Researcher: Which surface of the target does the binder cover? The target is a Rid family hydrolase from Phenylobacterium sp., and the binder is an 86-residue minibinder.

Target sequence: PAGSEMLYVSGITPELVPGAPAATPYGDTKTQTISVLKRIEGILKGQGYGWEDVVMMRVLLVGDPAKGGAMDFAGMMEGYNSIYATLTKKPARITSQVAGLVRPGMYAEIEVQAAKPPPK

Starting binder: DEEEDEEDAFVRALLLIVEAARRRGGDGDPNVIIVFADDDGKLFRLSISGDDDEKSMERKAREFVRKNPSRHRRFLRRLLERALRR

Computed backbone of the complex, before any changes:
Amino acid sequence: PAGSEMLYVSGITPELVPGAPAATPYGDTKTQTISVLKRIEGILKGQGYGWEDVVMMRVLLVGDPAKGGAMDFAGMMEGYNSIYATLTKKPARITSQVAGLVRPGMYAEIEVQAAKPPPK
Amino acid sequence: DEEEDEEDAFVRALLLIVEAARRRGGDGDPNVIIVFADDDGKLFRLSISGDDDEKSMERKAREFVRKNPSRHRRFLRRLLERALRR
Repeated sequence: PAGSEMLYVSGITPELVPGAPAATPYGDTKTQTISVLKRIEGILKGQGYGWEDVVMMRVLLVGDPAKGGAMDFAGMMEGYNSIYATLTKKPARITSQVAGLVRPGMYAEIEVQAAKPPPK
Repeated sequence: DEEEDEEDAFVRALLLIVEAARRRGGDGDPNVIIVFADDDGKLFRLSISGDDDEKSMERKAREFVRKNPSRHRRFLRRLLERALRR
């Protein structure tokens, strides 16, 4: 519809965890998912969007060495549910395993698409 | 030549994302905002109005790409792969 707004937030990666061991500078998958979601939240708020406006979420996971190289889907879901467990509107979510992300030790990257209807 | 080719590829990927958003909007041409982070976490924003014609969209996308160094090769590759899927 004319006047609609769409917001595409490209894949966002986690921030370093202060005091983390050198071997796991971004933390585990749960920690990284929460870090990414907090960054996305700031971007959403900065553009006048909220989590209820998010319609699509693409999650890329890297295998966690501490889990034998398997992606930690449960850890990702714990992070996701720190936001979405109490919300009624949830996005379509696609989760894929990839070989790696931009820096070693990153296990999660999340892209979102959000939409708002035309005003009034 | 290599930098110019990357610029063109990135511009194409951005325009395909905008085109896909316009198709999801049915008959309307929505305003489209794209936000991405560089490797240092600095945020960049591209805004395409529903009123922009093809030339205006290309100009805005190219200006955006020129302000954002092509050191985002991994991001560019992912955009192209997504944009080229059927």

Modeller: It covers an exposed strand edge and its surroundings. The binder's first strand pairs with the target's backbone from Ser4 to Ser10, while its first and third helices rest on nearby side chains. All structures and binding outcomes here are computed predictions, not measurements.

Researcher: The starting binder is our baseline. Its Ile17, in the first helix, rests on target Tyr8, and its loop residue Asp39 grazes target Val102 and Arg103. Is binding up, down or flat with Ile17→Met/Asp39→Thr?

Modeller: Predicted binding is flat, so the baseline stays. Met17 keeps the tyrosine contact, while Thr39 meets target Val102 and hydrogen-bonds to Arg103, without evident benefit.

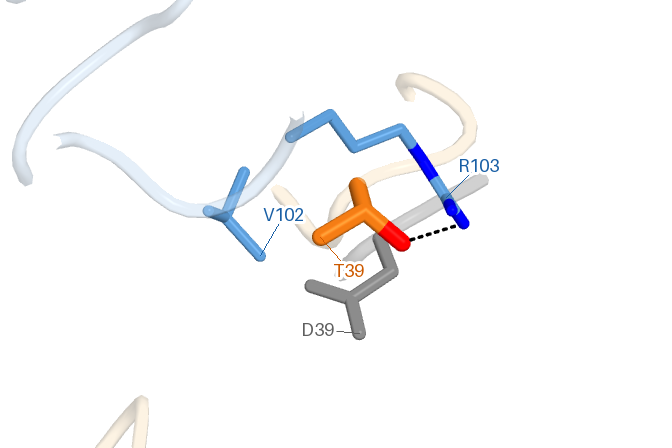
Asp39→Thr beside target Val102 and Arg103, with the old side chain gray, the new orange and target residues blue. Each close-up shows one of several predicted models, with close polar atoms joined by dashes; the text counts only contacts that most of the models share.

Researcher: In the binder's first strand, Val32 brushes target Met6, while Val35 pairs with target Tyr8 and Ser10 and touches Ile43. How does Val32→Leu/Val35→Phe alter recognition?

Modeller: Predicted recognition is about unchanged, and neither is kept. Leu32 settles against target Met6, and Phe35 adds target Leu7, Val9 and Gln47, so extra contact alone seems insufficient.

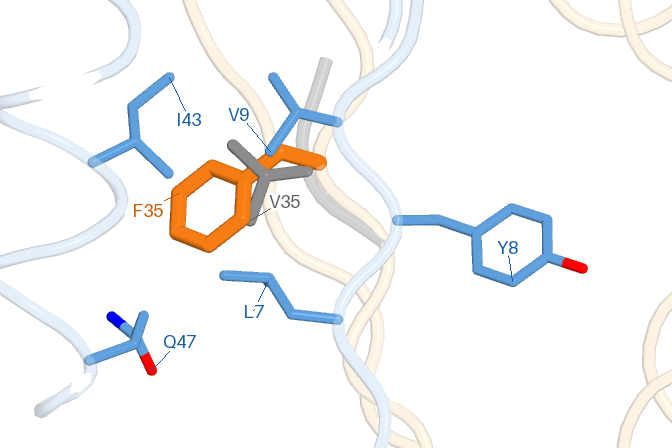
Val35→Phe among target Leu7, Tyr8, Val9, Ile43 and Gln47.

Researcher: Binder Phe36 skims target Ser10, and binder Leu43 meets target Ile43. In the third helix, Arg82 bonds to target Tyr8 and Glu111, near Arg58. Would Phe36→Tyr/Leu43→Phe/Arg82→Pro outcompete the baseline?

Modeller: No, it is predicted to lose, and no reliable bound arrangement emerges. Proline cannot form the salt bridge and may distort the helix, though its effect isn't isolated.

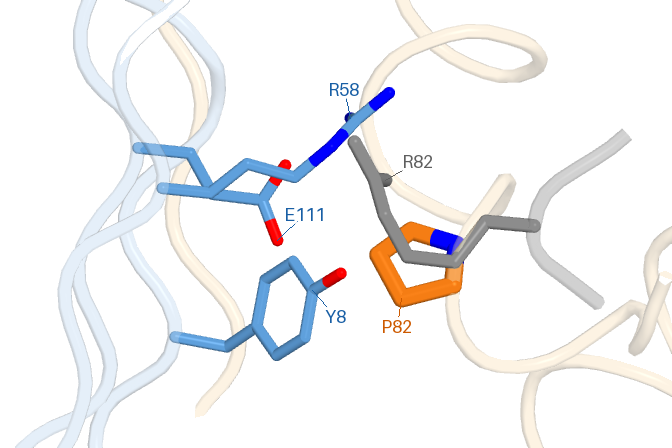
Arg82→Pro near target Tyr8, Arg58 and Glu111.

Researcher: On the first helix, Ile17 touches target Tyr8, and Ala21 scarcely reaches target Met6. Up, down or flat for Ile17→Lys/Ala21→Ile?

Modeller: Sharply up in the prediction, making this the baseline. Lys17 still lies on target Tyr8, Ile21 contacts target Met6, Tyr8 and Gln113, and binder Arg24 gains target Met56. The larger hydrophobic side chain at 21 plausibly fills empty space, but the mutations share the credit.

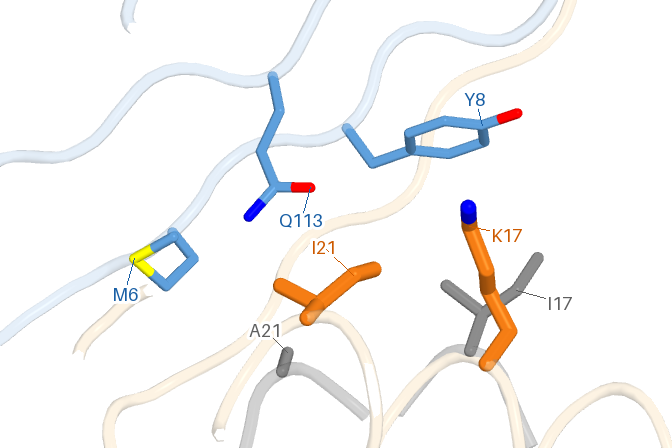
Ile17→Lys/Ala21→Ile beside target Met6, Tyr8 and Gln113.

Researcher: Binder Lys17 and Ile34 both touch target Tyr8, and Val35 pairs with the target strand. What does Lys17→Val/Ile34→Met/Val35→Ile do to recognition?

Modeller: Modelled recognition stays level, so the baseline holds. Met34 keeps the tyrosine contact and Ile35 adds target Val9, but the first helix loses contacts at 17, 21 and 24. Gains and losses may cancel.

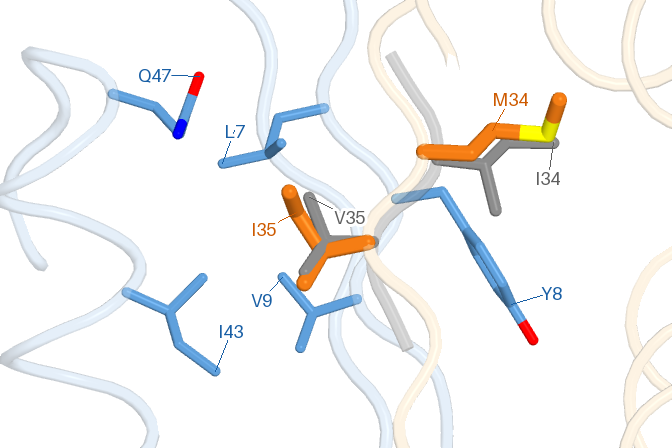
Ile34→Met/Val35→Ile with target Leu7, Tyr8, Val9 and Ile43.

Researcher: Binder Asp39 lightly touches target Val102 and Arg103. Would Asp39→Glu alone beat the baseline?

Modeller: No, it is expected to lose. The binder shifts, Glu39 makes a backbone hydrogen bond with target Arg39, and contacts with target Gln113, Met56 and Ser4 are lost. The shift probably costs more than the bond returns.

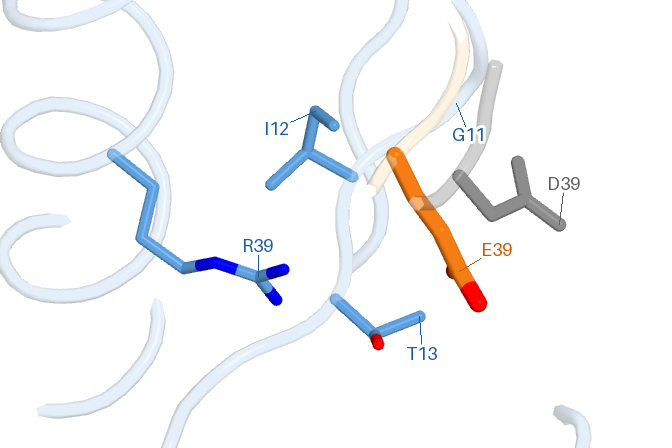
Asp39→Glu near target Gly11, Ile12, Thr13 and Arg39, with the old binder overlaid on the new pose.

Researcher: Binder Ile33 and Val35 both pair with the target strand, the former also touching target Glu5 and Leu7, the latter Ile43. Which way does binding go with Ile33→Phe/Val35→Trp?

Modeller: Far down, by prediction, with no dependable placement of the binder. Two bulky rings may crowd the paired strands apart.

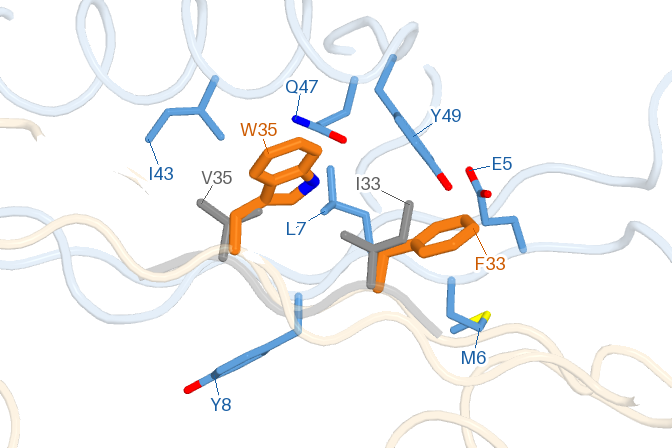
Ile33→Phe/Val35→Trp overlaid on the earlier pose, near target Glu5, Leu7, Ile43 and Tyr49.

Researcher: The binder's loop residue Pro30 sits on target Ser4 and Met6, Ile33 lies against target Leu7, and second-strand Gly41 grazes target Arg39. How does Pro30→Met/Ile33→Arg/Gly41→Gln affect recognition?

Modeller: Predicted recognition worsens greatly, and the binder's position becomes uncertain. A charge against that leucine could be costly, though any of the three may contribute.

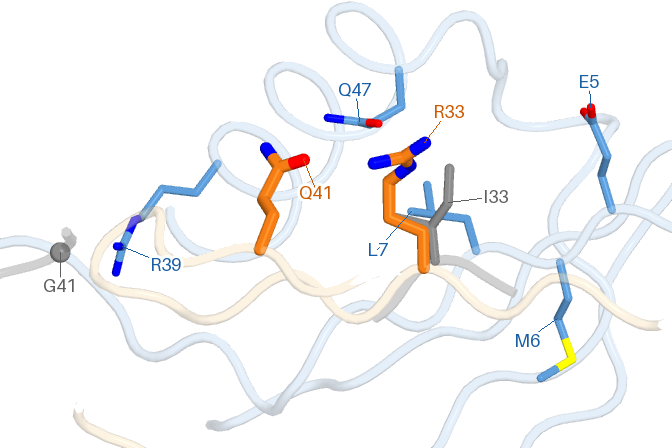
Ile33→Arg/Gly41→Gln with target Glu5, Leu7, Arg39 and Gln47.

Researcher: Binder Lys17 and Ile21 share target Tyr8, with Ile21 also on target Met6 and Gln113. Would Lys17→Phe/Ile21→Phe outcompete the baseline?

Modeller: Probably not; they are evenly matched in the prediction, so the baseline stands. The rings keep those contacts and Phe21 adds target Leu7, but contacts with target Met56 and Glu5 disappear elsewhere. Extra bulk seems merely tolerated.

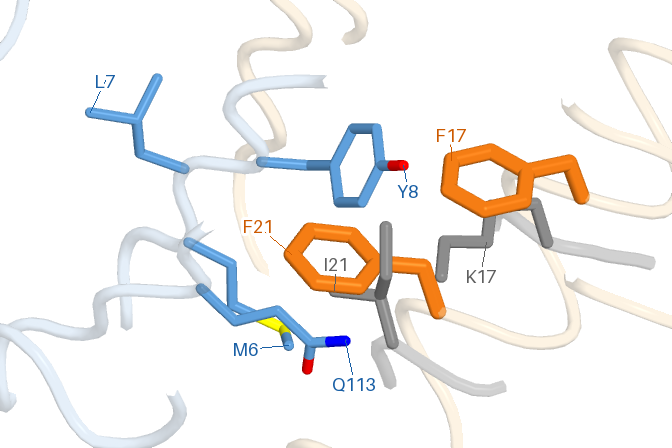
Lys17→Phe/Ile21→Phe beside target Met6, Leu7, Tyr8 and Gln113.

Researcher: Binder Phe36 skims target Ser10, and second-strand Arg45 hydrogen-bonds to target Gln47. Does Phe36→Tyr/Arg45→Lys change recognition?

Modeller: It is essentially unchanged as modelled, and neither carries forward. Tyr36 still skims the serine and Lys45 loses the hydrogen bond, suggesting that bond matters little.

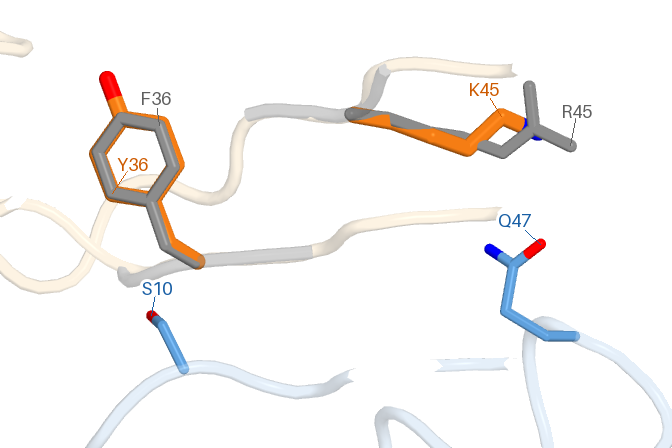
Phe36→Tyr/Arg45→Lys beside target Ser10 and Gln47.

Researcher: Binder Pro30 rests on target Ser4 and Met6. Up, down or flat for Pro30→Ala?

Modeller: Predicted binding is up, and this becomes the baseline. Ala30 keeps both contacts, while binder Asp27 now hydrogen-bonds to the backbone and side chain of target Ser4. Removing proline's ring may let the loop settle closer.

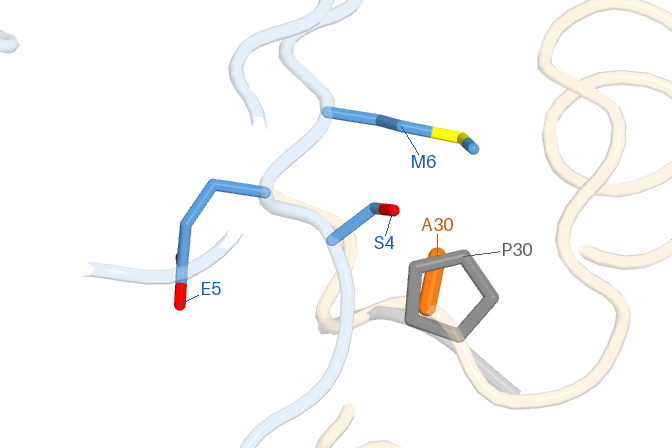
Pro30→Ala beside target Ser4, Glu5 and Met6.

Researcher: Binder Ile21 contacts target Met6, Tyr8 and Gln113, while Asp39 still brushes target Val102 and Arg103. How does recognition respond to Ile21→Thr/Asp39→Ser?

Modeller: It is predicted to worsen severely. Thr21 retains only target Met6, Ser39 makes a backbone hydrogen bond with target Arg39, and packing on target Ser4 is lost. Small, polar threonine probably covers the hydrophobic patch poorly, although serine may share the blame.

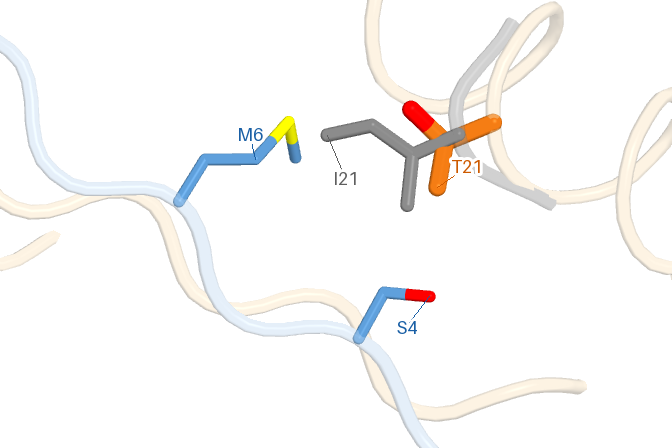
Ile21→Thr near target Ser4 and Met6, with the old binder overlaid on the new pose.

Researcher: In the binder's loop, Gly26 just reaches target Met6, and Ala30 touches target Ser4 and Met6. Would Gly26→Phe/Ala30→Val win against the baseline?

Modeller: No, it is expected to lose heavily. Val30 keeps its contacts, but Phe26 finds no stable partner. Binder Ile21 loses target Gln113, and binder Asp27 loses its bond to the target's backbone. The added bulk may displace the loop.

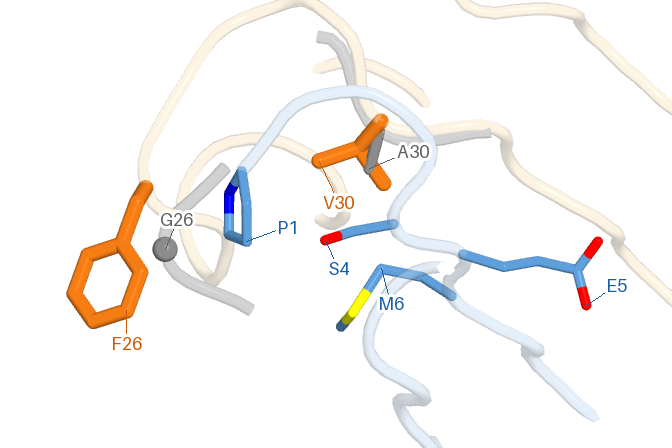
Gly26→Phe/Ala30→Val near target Pro1, Ser4, Glu5 and Met6.

Researcher: Binder Lys17 touches target Tyr8, Asn31 pairs with target Ser4 and Met6, and binder Asp40, in a loop, has no lasting contact. Up, down or flat for Lys17→Arg/Asn31→Gln/Asp40→Asn?

Modeller: Steeply down in the prediction, with no trustworthy complex. The contacts don't explain why such conservative mutations cost so much.

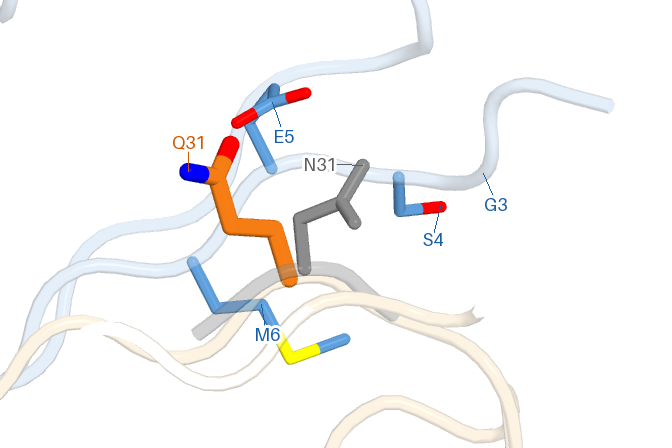
Asn31→Gln overlaid on the earlier pose, near target Gly3, Ser4, Glu5 and Met6.

Researcher: Binder Asp39 grazes target Val102 and Arg103, while third-helix His72 and Glu81 make no consistent target contact. How does Asp39→Glu/His72→Ile/Glu81→Arg alter recognition?

Modeller: Predicted recognition improves, and all three join the baseline. The longer Glu39 forms a salt bridge with target Arg103, while Ile72 and Arg81 remain unengaged. Since Asp39→Glu alone fares worse in an earlier baseline, any benefit from it probably depends on its companions or on Ala30.

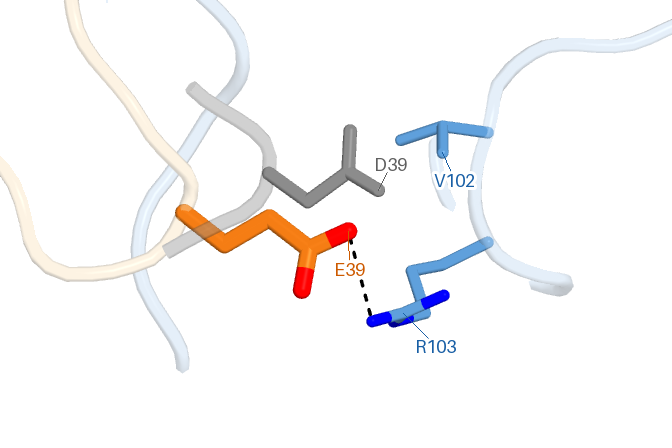
Asp39→Glu near target Val102 and Arg103, with the old binder overlaid on the new pose.

Researcher: Binder Asp38, in the first strand, brushes target Arg39. On the third helix, Arg74 touches target Val102, and Arg82 forms a salt bridge with target Glu111, near Arg58. Would Asp38→Ile/Arg74→Asn/Arg82→Glu outcompete the baseline?

Modeller: No, the prediction has it losing. Ile38 remains marginal, and both helix positions lose their contacts. Glutamate at 82 probably suits the target's Glu111 poorly, despite removing a positive charge near target Arg58.

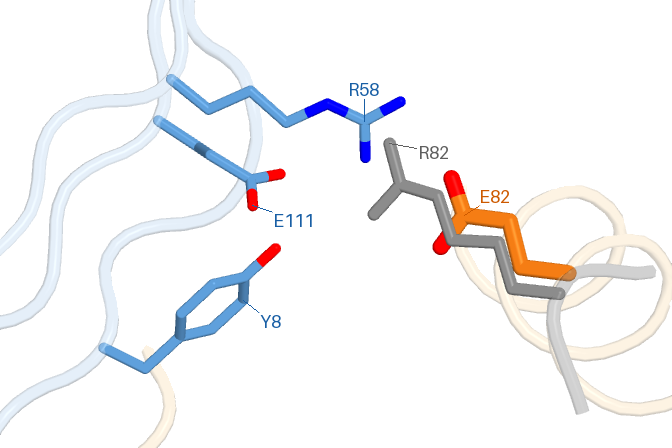
Arg82→Glu near target Tyr8, Arg58 and Glu111.

Researcher: Arg24, in the binder's first helix, lies on target Met56 and Gln113, and its loop residue Asp29 skims target Gly3. Up, down or flat for Arg24→Phe/Asp29→Arg?

Modeller: Computed binding is up, and both are kept. Phe24 covers target Val55 and Met56, while Arg29 has no stable partner. A ring plausibly suits that nonpolar patch better than arginine, though the mutations aren't separated.

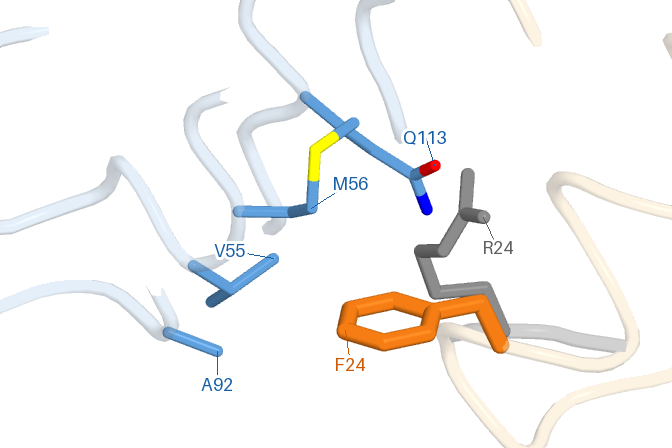
Arg24→Phe beside target Val55, Met56, Ala92 and Gln113.

Researcher: Which design is best overall?

Modeller: That one, with a confidently modelled interface and far better predicted binding than the start. It carries Ile17→Lys/Ala21→Ile/Arg24→Phe/Asp29→Arg/Pro30→Ala/Asp39→Glu/His72→Ile/Glu81→Arg.

Final binder: DEEEDEEDAFVRALLLKVEAIRRFGGDGRANVIIVFADEDGKLFRLSISGDDDEKSMERKAREFVRKNPSRIRRFLRRLLRRALRR

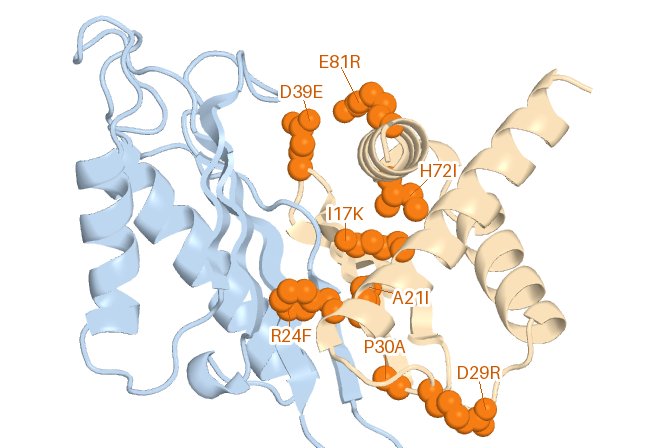
The final complex, with the target pale blue, the binder pale orange and side chains differing from the start as orange spheres.

Researcher: What does this target want from a binder?

Modeller: The predictions favor backbone pairing through binder Asn31, Ile33 and Val35, with moderately sized hydrophobic side chains toward target Leu7 and Ile43. They favor a substantial hydrophobic residue at binder 21, over target Met6 and Tyr8, and probably a ring at 24, over target Val55 and Met56. Alanine suits binder 30, apparently helping Asp27 reach target Ser4, while 17 accepts several side chains. The favored design also pairs binder Glu39, Arg78 and Arg82 with target Arg103, Glu109 and Glu111, respectively, though Glu39 depends on context.

The warnings come from combined mutations, so individual blame is uncertain. The predictions argue against a small polar residue at 21, bulk at 26 and 30, charge at 33, large rings at both 33 and 35, and proline or glutamate at 82.